# Mutations at the interface of a minibinder and a YdhG-like protein

## The starting design

The starting design is a 90-residue helical minibinder that sits against a YdhG-like domain-containing protein from a Bacteroidales bacterium. All structures and effects described here are computed, not measured, and real binding may differ.

Target sequence: MRTFEDICLPYDQKVVSLAKELREFLIEELPNIQEEMDTRQNMAFYSYGKGYKNLISMLSLSKQGVKLGFYKGWDFDDPFKMMKGKGKVHSHIEIKDLSPQTKERIRYFLTQAVASYEKRK

Starting binder sequence: LESDREFEEVVARSGYAEVLRFAHERVIPESRRSYPGLGPPERERALREVEEAFARLRAAAERRPPGPEQRLILRVVRAHRLGAVARLRQ

Predicted complex (target, then binder):
């Protein structure tokens, strides 16, 4: 079984600490969310079931910080100009901290991810 | 926004899924159409209206039974305000 610690192994402790904090935040914000590690892509996947139709979000690490991706997130409303990943099936935001403002902005994208899931399930 | 009045009723009486659906199908699209590009006097009025609507929406959510659903609905209400304010500052 792959663990969250397995996807963190190649990264500095500062980035790993931020990723762990984001993980806890996501689990709190998404009731009954299922977590699955994908070591091929080095990501944690957050879903309400198997397959892409149930996928909500994904977490990955980089040398500079943490990326929080959203399945079909390119179409999300983005008044903060944070969304990246033009032309991809999912887009992401880059997380450098979990200040109260950053948390509120993540919640904004999460509400859209859940709304998108409700439409396609 | 015009949809804010109806949204208040939805927030007061409906489950989280319906609150979320209404926000994304009615409220956010209206905000995207209405708030960008306003001149200074219209922007200042819209900011006041956003804060007034938020106060009513928050109060409606807070009158619900305490618990997980209330907290989720409050998050949607706060997210709506945050998006509206960000759009008005563009």
């Amino acid at each position: 079984m792959r663990t969250f610690e397995d996807i963190c192994l190649p990264y500095d402790q500062k980035v790993v600490s931020l990723a762990k904090e984001l993980r806890e935040f996501l689990i709190e914000e998404l009731p009954n969310i299922q977590e699955e590690m994908d070591t091929r892509q080095n990501m944690a996947f957050y879903s309400y079931g198997k397959g892409y139709k149930n996928l909500i979000s994904m977490l990955s690490l980089s040398k500079q910080g943490v990326k929080l991706g959203f399945y079909k997130g390119w179409d999300f409303d983005d008044p903060f100009k944070m969304m990246k990943g033009k032309g991809k099936v999912h887009s992401h935001i880059e997380i450098k901290d979990l200040s109260p403002q950053t948390k509120e902005r993540i919640r904004y994208f999460l509400t859209q991810a859940v709304a998108s899931y409700e439409k396609r399930k | 926004l015009e949809s804010d009045r109806e949204f208040e009723e939805v927030v007061a009486r409906s489950g989280y899924a319906e609150v979320l659906r209404f926000a994304h199908e009615r409220v956010i699209p209206e905000s995207r159409r209405s708030y960008p590009g306003l001149g200074p006097p219209e922007r200042e009025r819209a900011l006041r209206e956003v804060e007034e609507a938020f106060a009513r929406l928050r109060a409606a959510a807070e009158r619900r039974p305490p618990g997980p659903e209330q907290r989720l609905i409050l998050r949607v209400v706060r997210a709506h305000r945050l998006g509206a304010v960000a759009r008005l500052r563009q």

The binder uses its second and fourth helices. From helix 2, L20 and H24 rest on the target's helical surface around T111, V114 and A115, while I28 and R32 reach D77 in a target loop. Helix 4 runs from target P31 and E29, past Y108, to P79 and F80 in that same loop. The binder's R75 forms a salt bridge with target E29, although it also lies near the like charge of target R107.

Every mutation is in the binder. Each variant is made from, and compared with, the best design so far, called the reference.

## L20A

Binder L20 packs against target T111, V114 and A115. When it is shortened to alanine, computed binding goes down, and the binder is no longer placed reliably on the target. A methyl group probably cannot cover the largely nonpolar patch that leucine reaches.

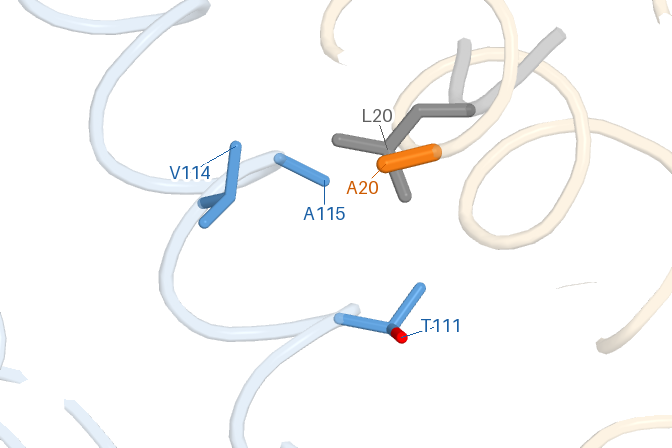
L20A beside target T111, V114 and A115, with the old side chain in gray, the new one in orange and target residues in blue. Only one of the repeated predictions is pictured each time, with dashes for its possible hydrogen bonds; the text counts only contacts that most of the models share.

## V76K/R87F

In the reference, binder V76 grazes target T111 and binder R87 forms a salt bridge with target D77. The double mutant comes out behind in the prediction, with no dependable binding geometry. Lysine may bring an unpartnered charge to the interface, and phenylalanine offers the aspartate no hydrogen bond, but the two effects cannot be separated.

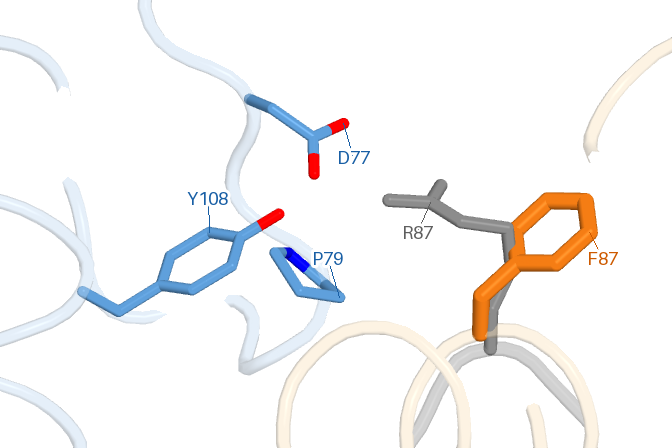
R87F near target D77, P79 and Y108, with the variant laid onto the earlier design's pose.

## L20Y/R87L

This variant puts tyrosine on the target's T111, V114 and A115 patch and replaces the arginine paired with target D77 by leucine. The modelled interaction gets weaker, and the arrangement of the chains becomes uncertain. A rigid ring may fit the patch poorly, or the aspartate may miss its polar partner.

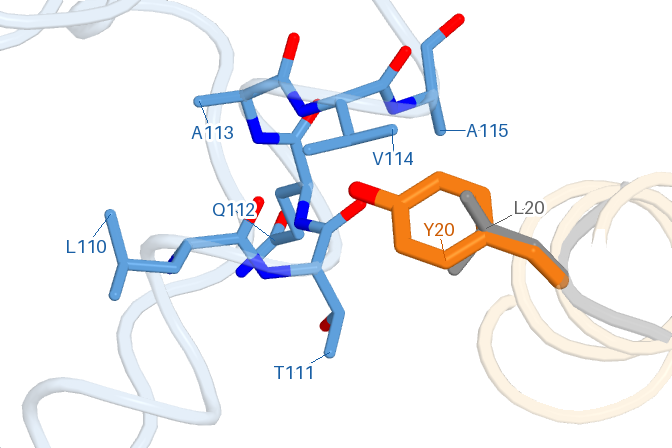
L20Y against target residues L110 to A115, with the variant superimposed on the earlier design's pose.

## G83Y/R87S

Binder G83 makes only slight contact with target P79 and Y108, one helical turn from the salt bridge between binder R87 and target D77. Mutating both is computed to be unfavorable and leaves no trustworthy model of the complex. Glycine may allow a close approach that tyrosine blocks, while serine is probably too short to reach the aspartate.

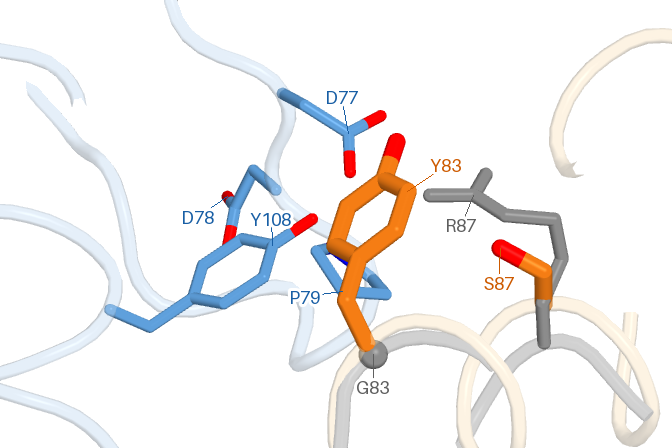
G83Y/R87S near target D77, D78, P79 and Y108, with the variant placed in the earlier design's pose.

## L20F/A79Y

Aromatic rings replace binder L20, which rests on target T111, V114 and A115, and binder A79, which lies against target Y108. Computed binding falls, and the binder finds no well-defined position. Added bulk on either helix could hold it away from the target.

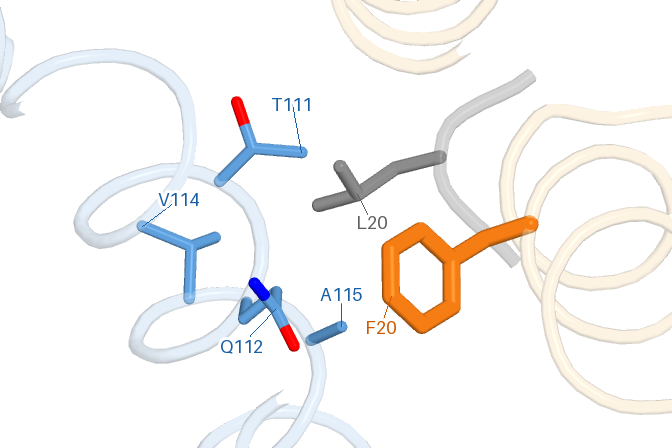
L20F with target T111, Q112, V114 and A115.

## P68R

Binder P68, in helix 4, has no consistent contact with the target. With arginine there, the modelled interaction is about as strong as before. The new side chain packs against target P31, but such a peripheral contact probably contributes little. The mutation is not kept.

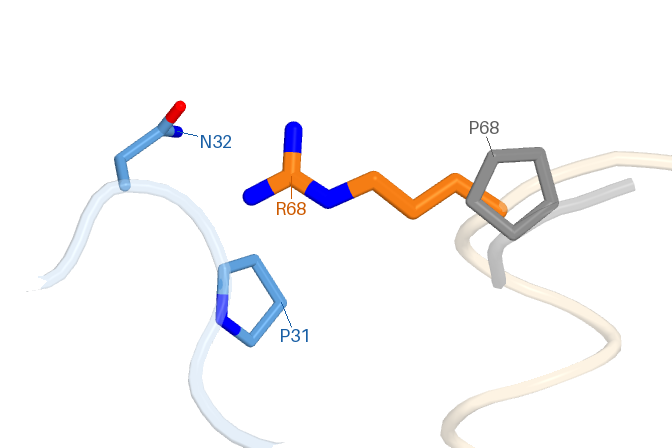
P68R near target P31 and N32.

## H24F/A86L

Binder H24 touches target A115, and binder A86 sits against target P79 and F80. Making both more hydrophobic puts the variant behind the reference in the prediction, and its placement is unreliable. Either side chain may have an unsuitable shape for its site, but there are no dependable contacts to show which.

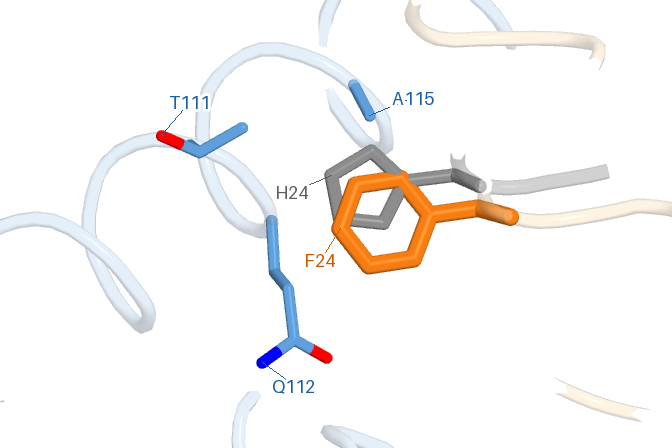
H24F beside target T111, Q112 and A115.

## A79F

Here only binder A79, the methyl group against target Y108, is changed. Phenylalanine is computed to be unfavorable, and the complex loses its defined geometry. Together with the tyrosine variant, this suggests that the helix passes too close to Y108 to accommodate a ring.

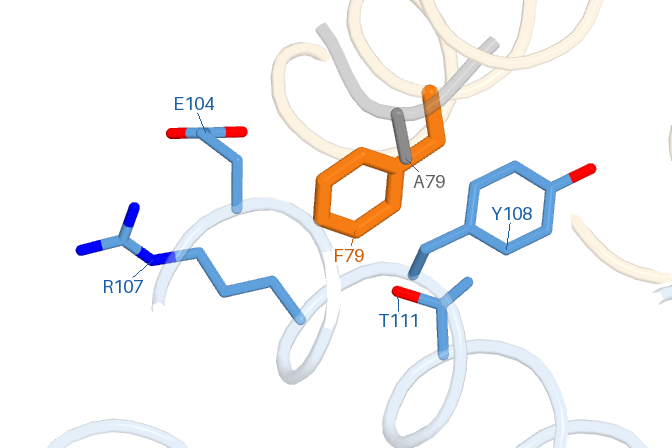
A79F among target E104, R107, Y108 and T111.

## Q90D

The binder's terminal residue, Q90, hydrogen-bonds to the backbone of target P79. Aspartate leaves computed binding essentially unchanged. It keeps no regular contact with the target, so the original bond, made from a presumably mobile chain end, seems dispensable. The starting design remains the reference.

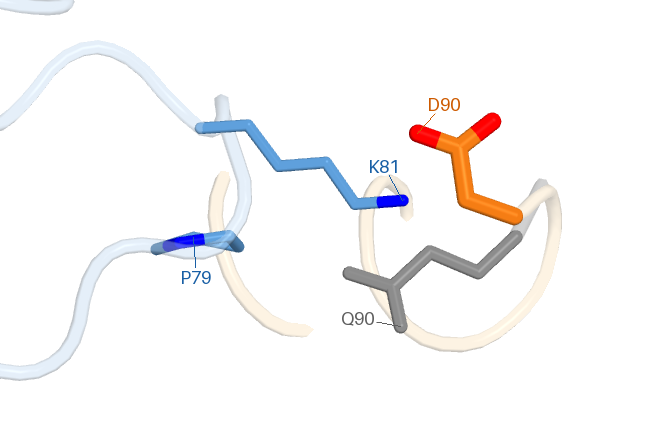
Q90D near target P79 and K81.

## A86Q

Glutamine replaces the binder alanine that packs on target P79 and F80. The modelled interaction weakens, and no convincing binding mode emerges. A polar amide is probably a poor match for the nonpolar rings of proline and phenylalanine.

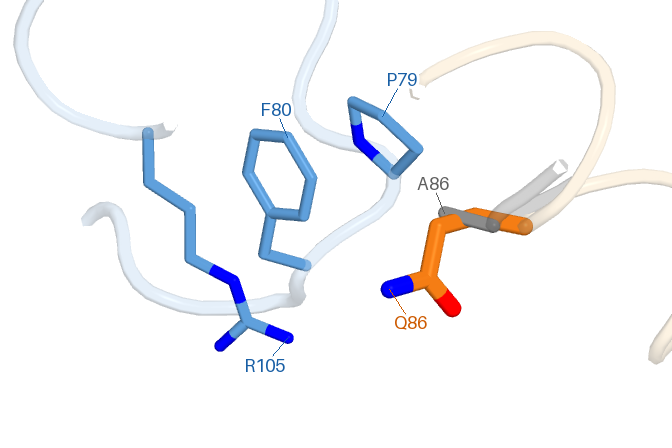
A86Q with target P79, F80 and R105.

## L20F

Phenylalanine now replaces binder L20 on its own, opposite target T111, V114 and A115. Computed binding goes down, with the binder's position again in doubt. Since both a smaller and a larger nonpolar residue fall short here, the patch appears to select for shape as well as hydrophobicity.

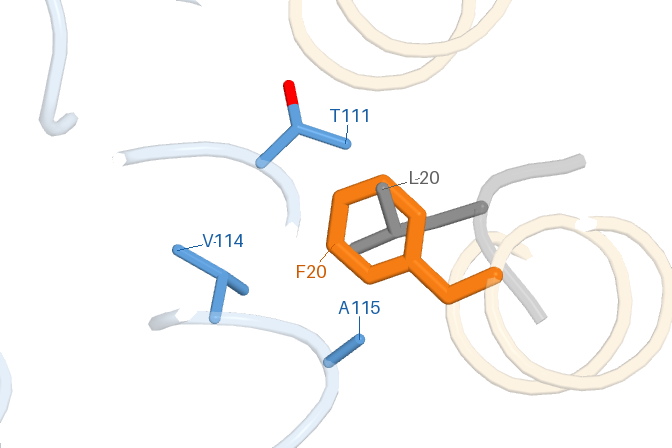
L20F facing target T111, V114 and A115.

## L20M/I28K

Methionine takes the place of binder L20 on the same patch, and lysine replaces binder I28, which packs on target D77. The pair comes out behind in the prediction and cannot be positioned with confidence. Lysine could in principle pair with the aspartate, but any such benefit does not show. Both mutations exchange a branched side chain for a more flexible one, which may loosen the packing of helix 2.

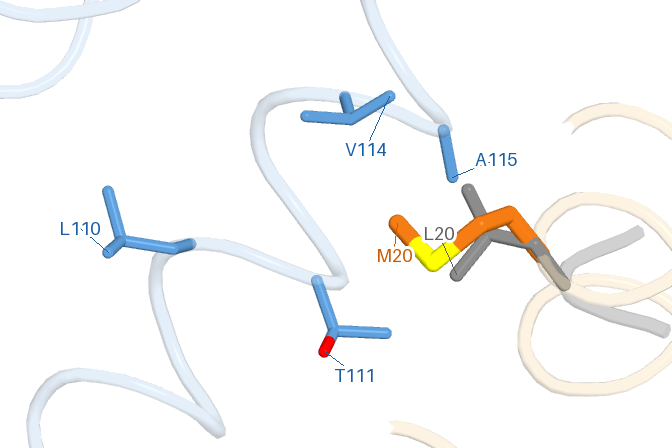
L20M beside target L110, T111, V114 and A115.

## R32L/L82M

Binder R32 both packs on target D77 and forms a salt bridge with it, while binder L82 contacts target F80 and E104. The modelled interaction gets weaker when both are mutated, and the docking is uncertain. Losing the charge pair is a plausible cause, although altered packing by methionine may contribute.

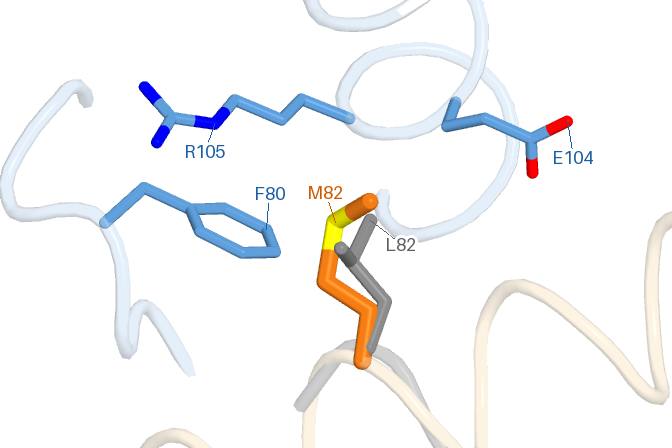
L82M near target F80, E104 and R105.

## R87H

Histidine alone replaces binder R87, one of the arginines paired with target D77. Computed binding goes up sharply. H87 hydrogen-bonds to D77 and packs against both D77 and target P79. The compact imidazole probably suits this loop because it combines a polar partner for the aspartate with a flat surface for the proline. Phenylalanine, leucine and serine do not offer both, though each was tried only alongside another mutation. The R87H variant becomes the reference.

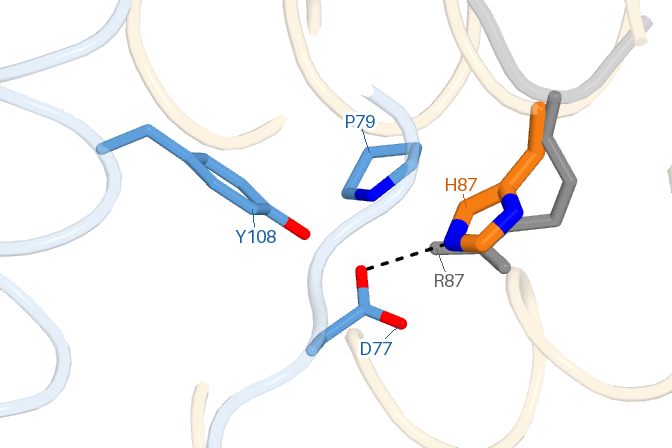
R87H with target D77, P79 and Y108.

## R32K/A86F

On the R87H background, lysine replaces binder R32, salt-bridged to target D77, and phenylalanine replaces binder A86, next to target P79 and F80. The variant comes out far behind in the prediction. F86 still packs on P79 and F80, but K32 only brushes D77 and the salt bridge is gone. This points toward R32K, since lysine keeps the charge but lacks arginine's broad hydrogen-bonding group, although the ring's share is not isolated. Neither mutation is kept.

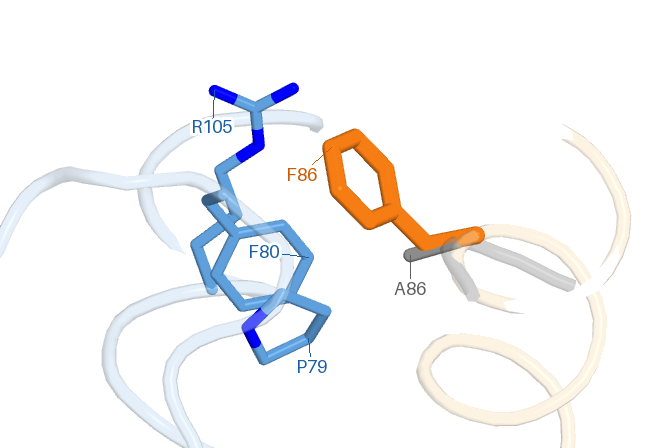
A86F in the R32K/A86F variant, beside target P79, F80 and R105.

## R78E/A86F

Phenylalanine again replaces the binder alanine facing target P79 and F80, now with glutamate in place of binder R78, which has no stable target contact. The modelled interaction gets stronger, and this variant becomes the reference. F86 packs on target P79, F80 and R105, E78 lightly touches target E104, and binder H80 gains a contact with target Y108.

A flat ring may cover the loop better than the leucine or glutamine tried before R87H was present. The light contact between two glutamates does not explain the gain, and neither mutation can be credited alone. The result does add to the suspicion that R32K caused the preceding loss.

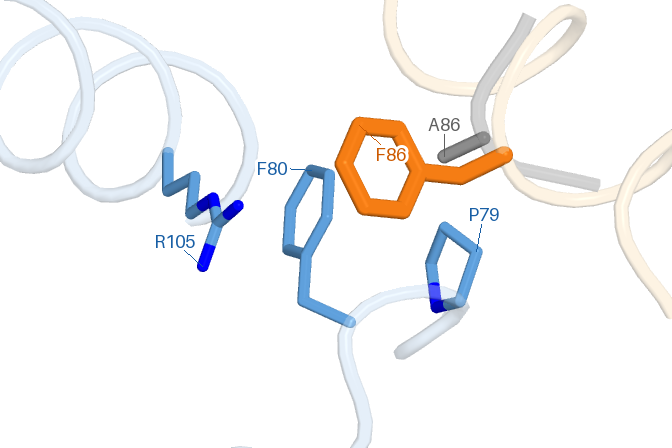
A86F in the R78E/A86F variant, beside target P79, F80 and R105.

## The final design

The best design overall is R78E/A86F/R87H. Its computed binding is far stronger than that of the starting design, and its interface is predicted with confidence.

Final binder sequence: LESDREFEEVVARSGYAEVLRFAHERVIPESRRSYPGLGPPERERALREVEEAFARLRAAAERRPPGPEQRLILRVVEAHRLGAVFHLRQ

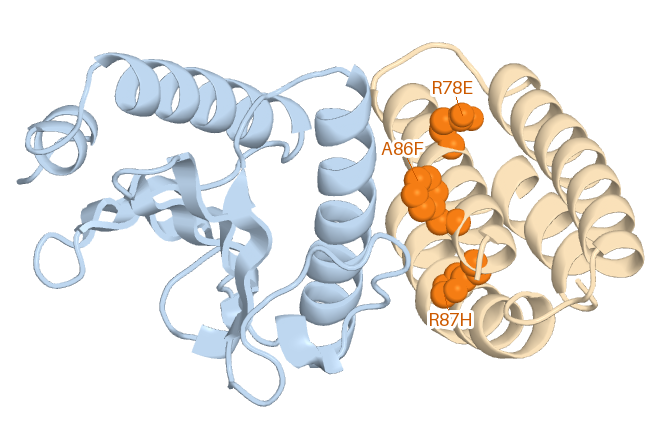
The final complex, with the target in pale blue, the binder in pale orange and the side chains that differ from the start as orange spheres.

## What the target wants from a binder

At the target's D77 to F80 loop, the predictions favor polar partners for the aspartate combined with close packing on the rings. The clearest gain comes from histidine at binder position 87. Arginine appears preferable at binder position 32, and phenylalanine at 86 is favorable in combination with R78E and R87H.

On the target's helical surface, the predictions favor leucine at binder position 20, against T111 and V114, and a small residue at 79, against Y108. The binder's H24, I28, L72, H80 and L82 complete the packing and its R75 pairs with target E29, though none of these is tested singly. Binder positions 68 and 90 matter little for the substitutions tried.

The changes to avoid, by these predictions, are alanine or an aromatic ring at binder position 20, a ring at 79 and glutamine at 86. With less certainty, the same holds for bulk at 83 and for any mutation that takes a polar partner away from target D77.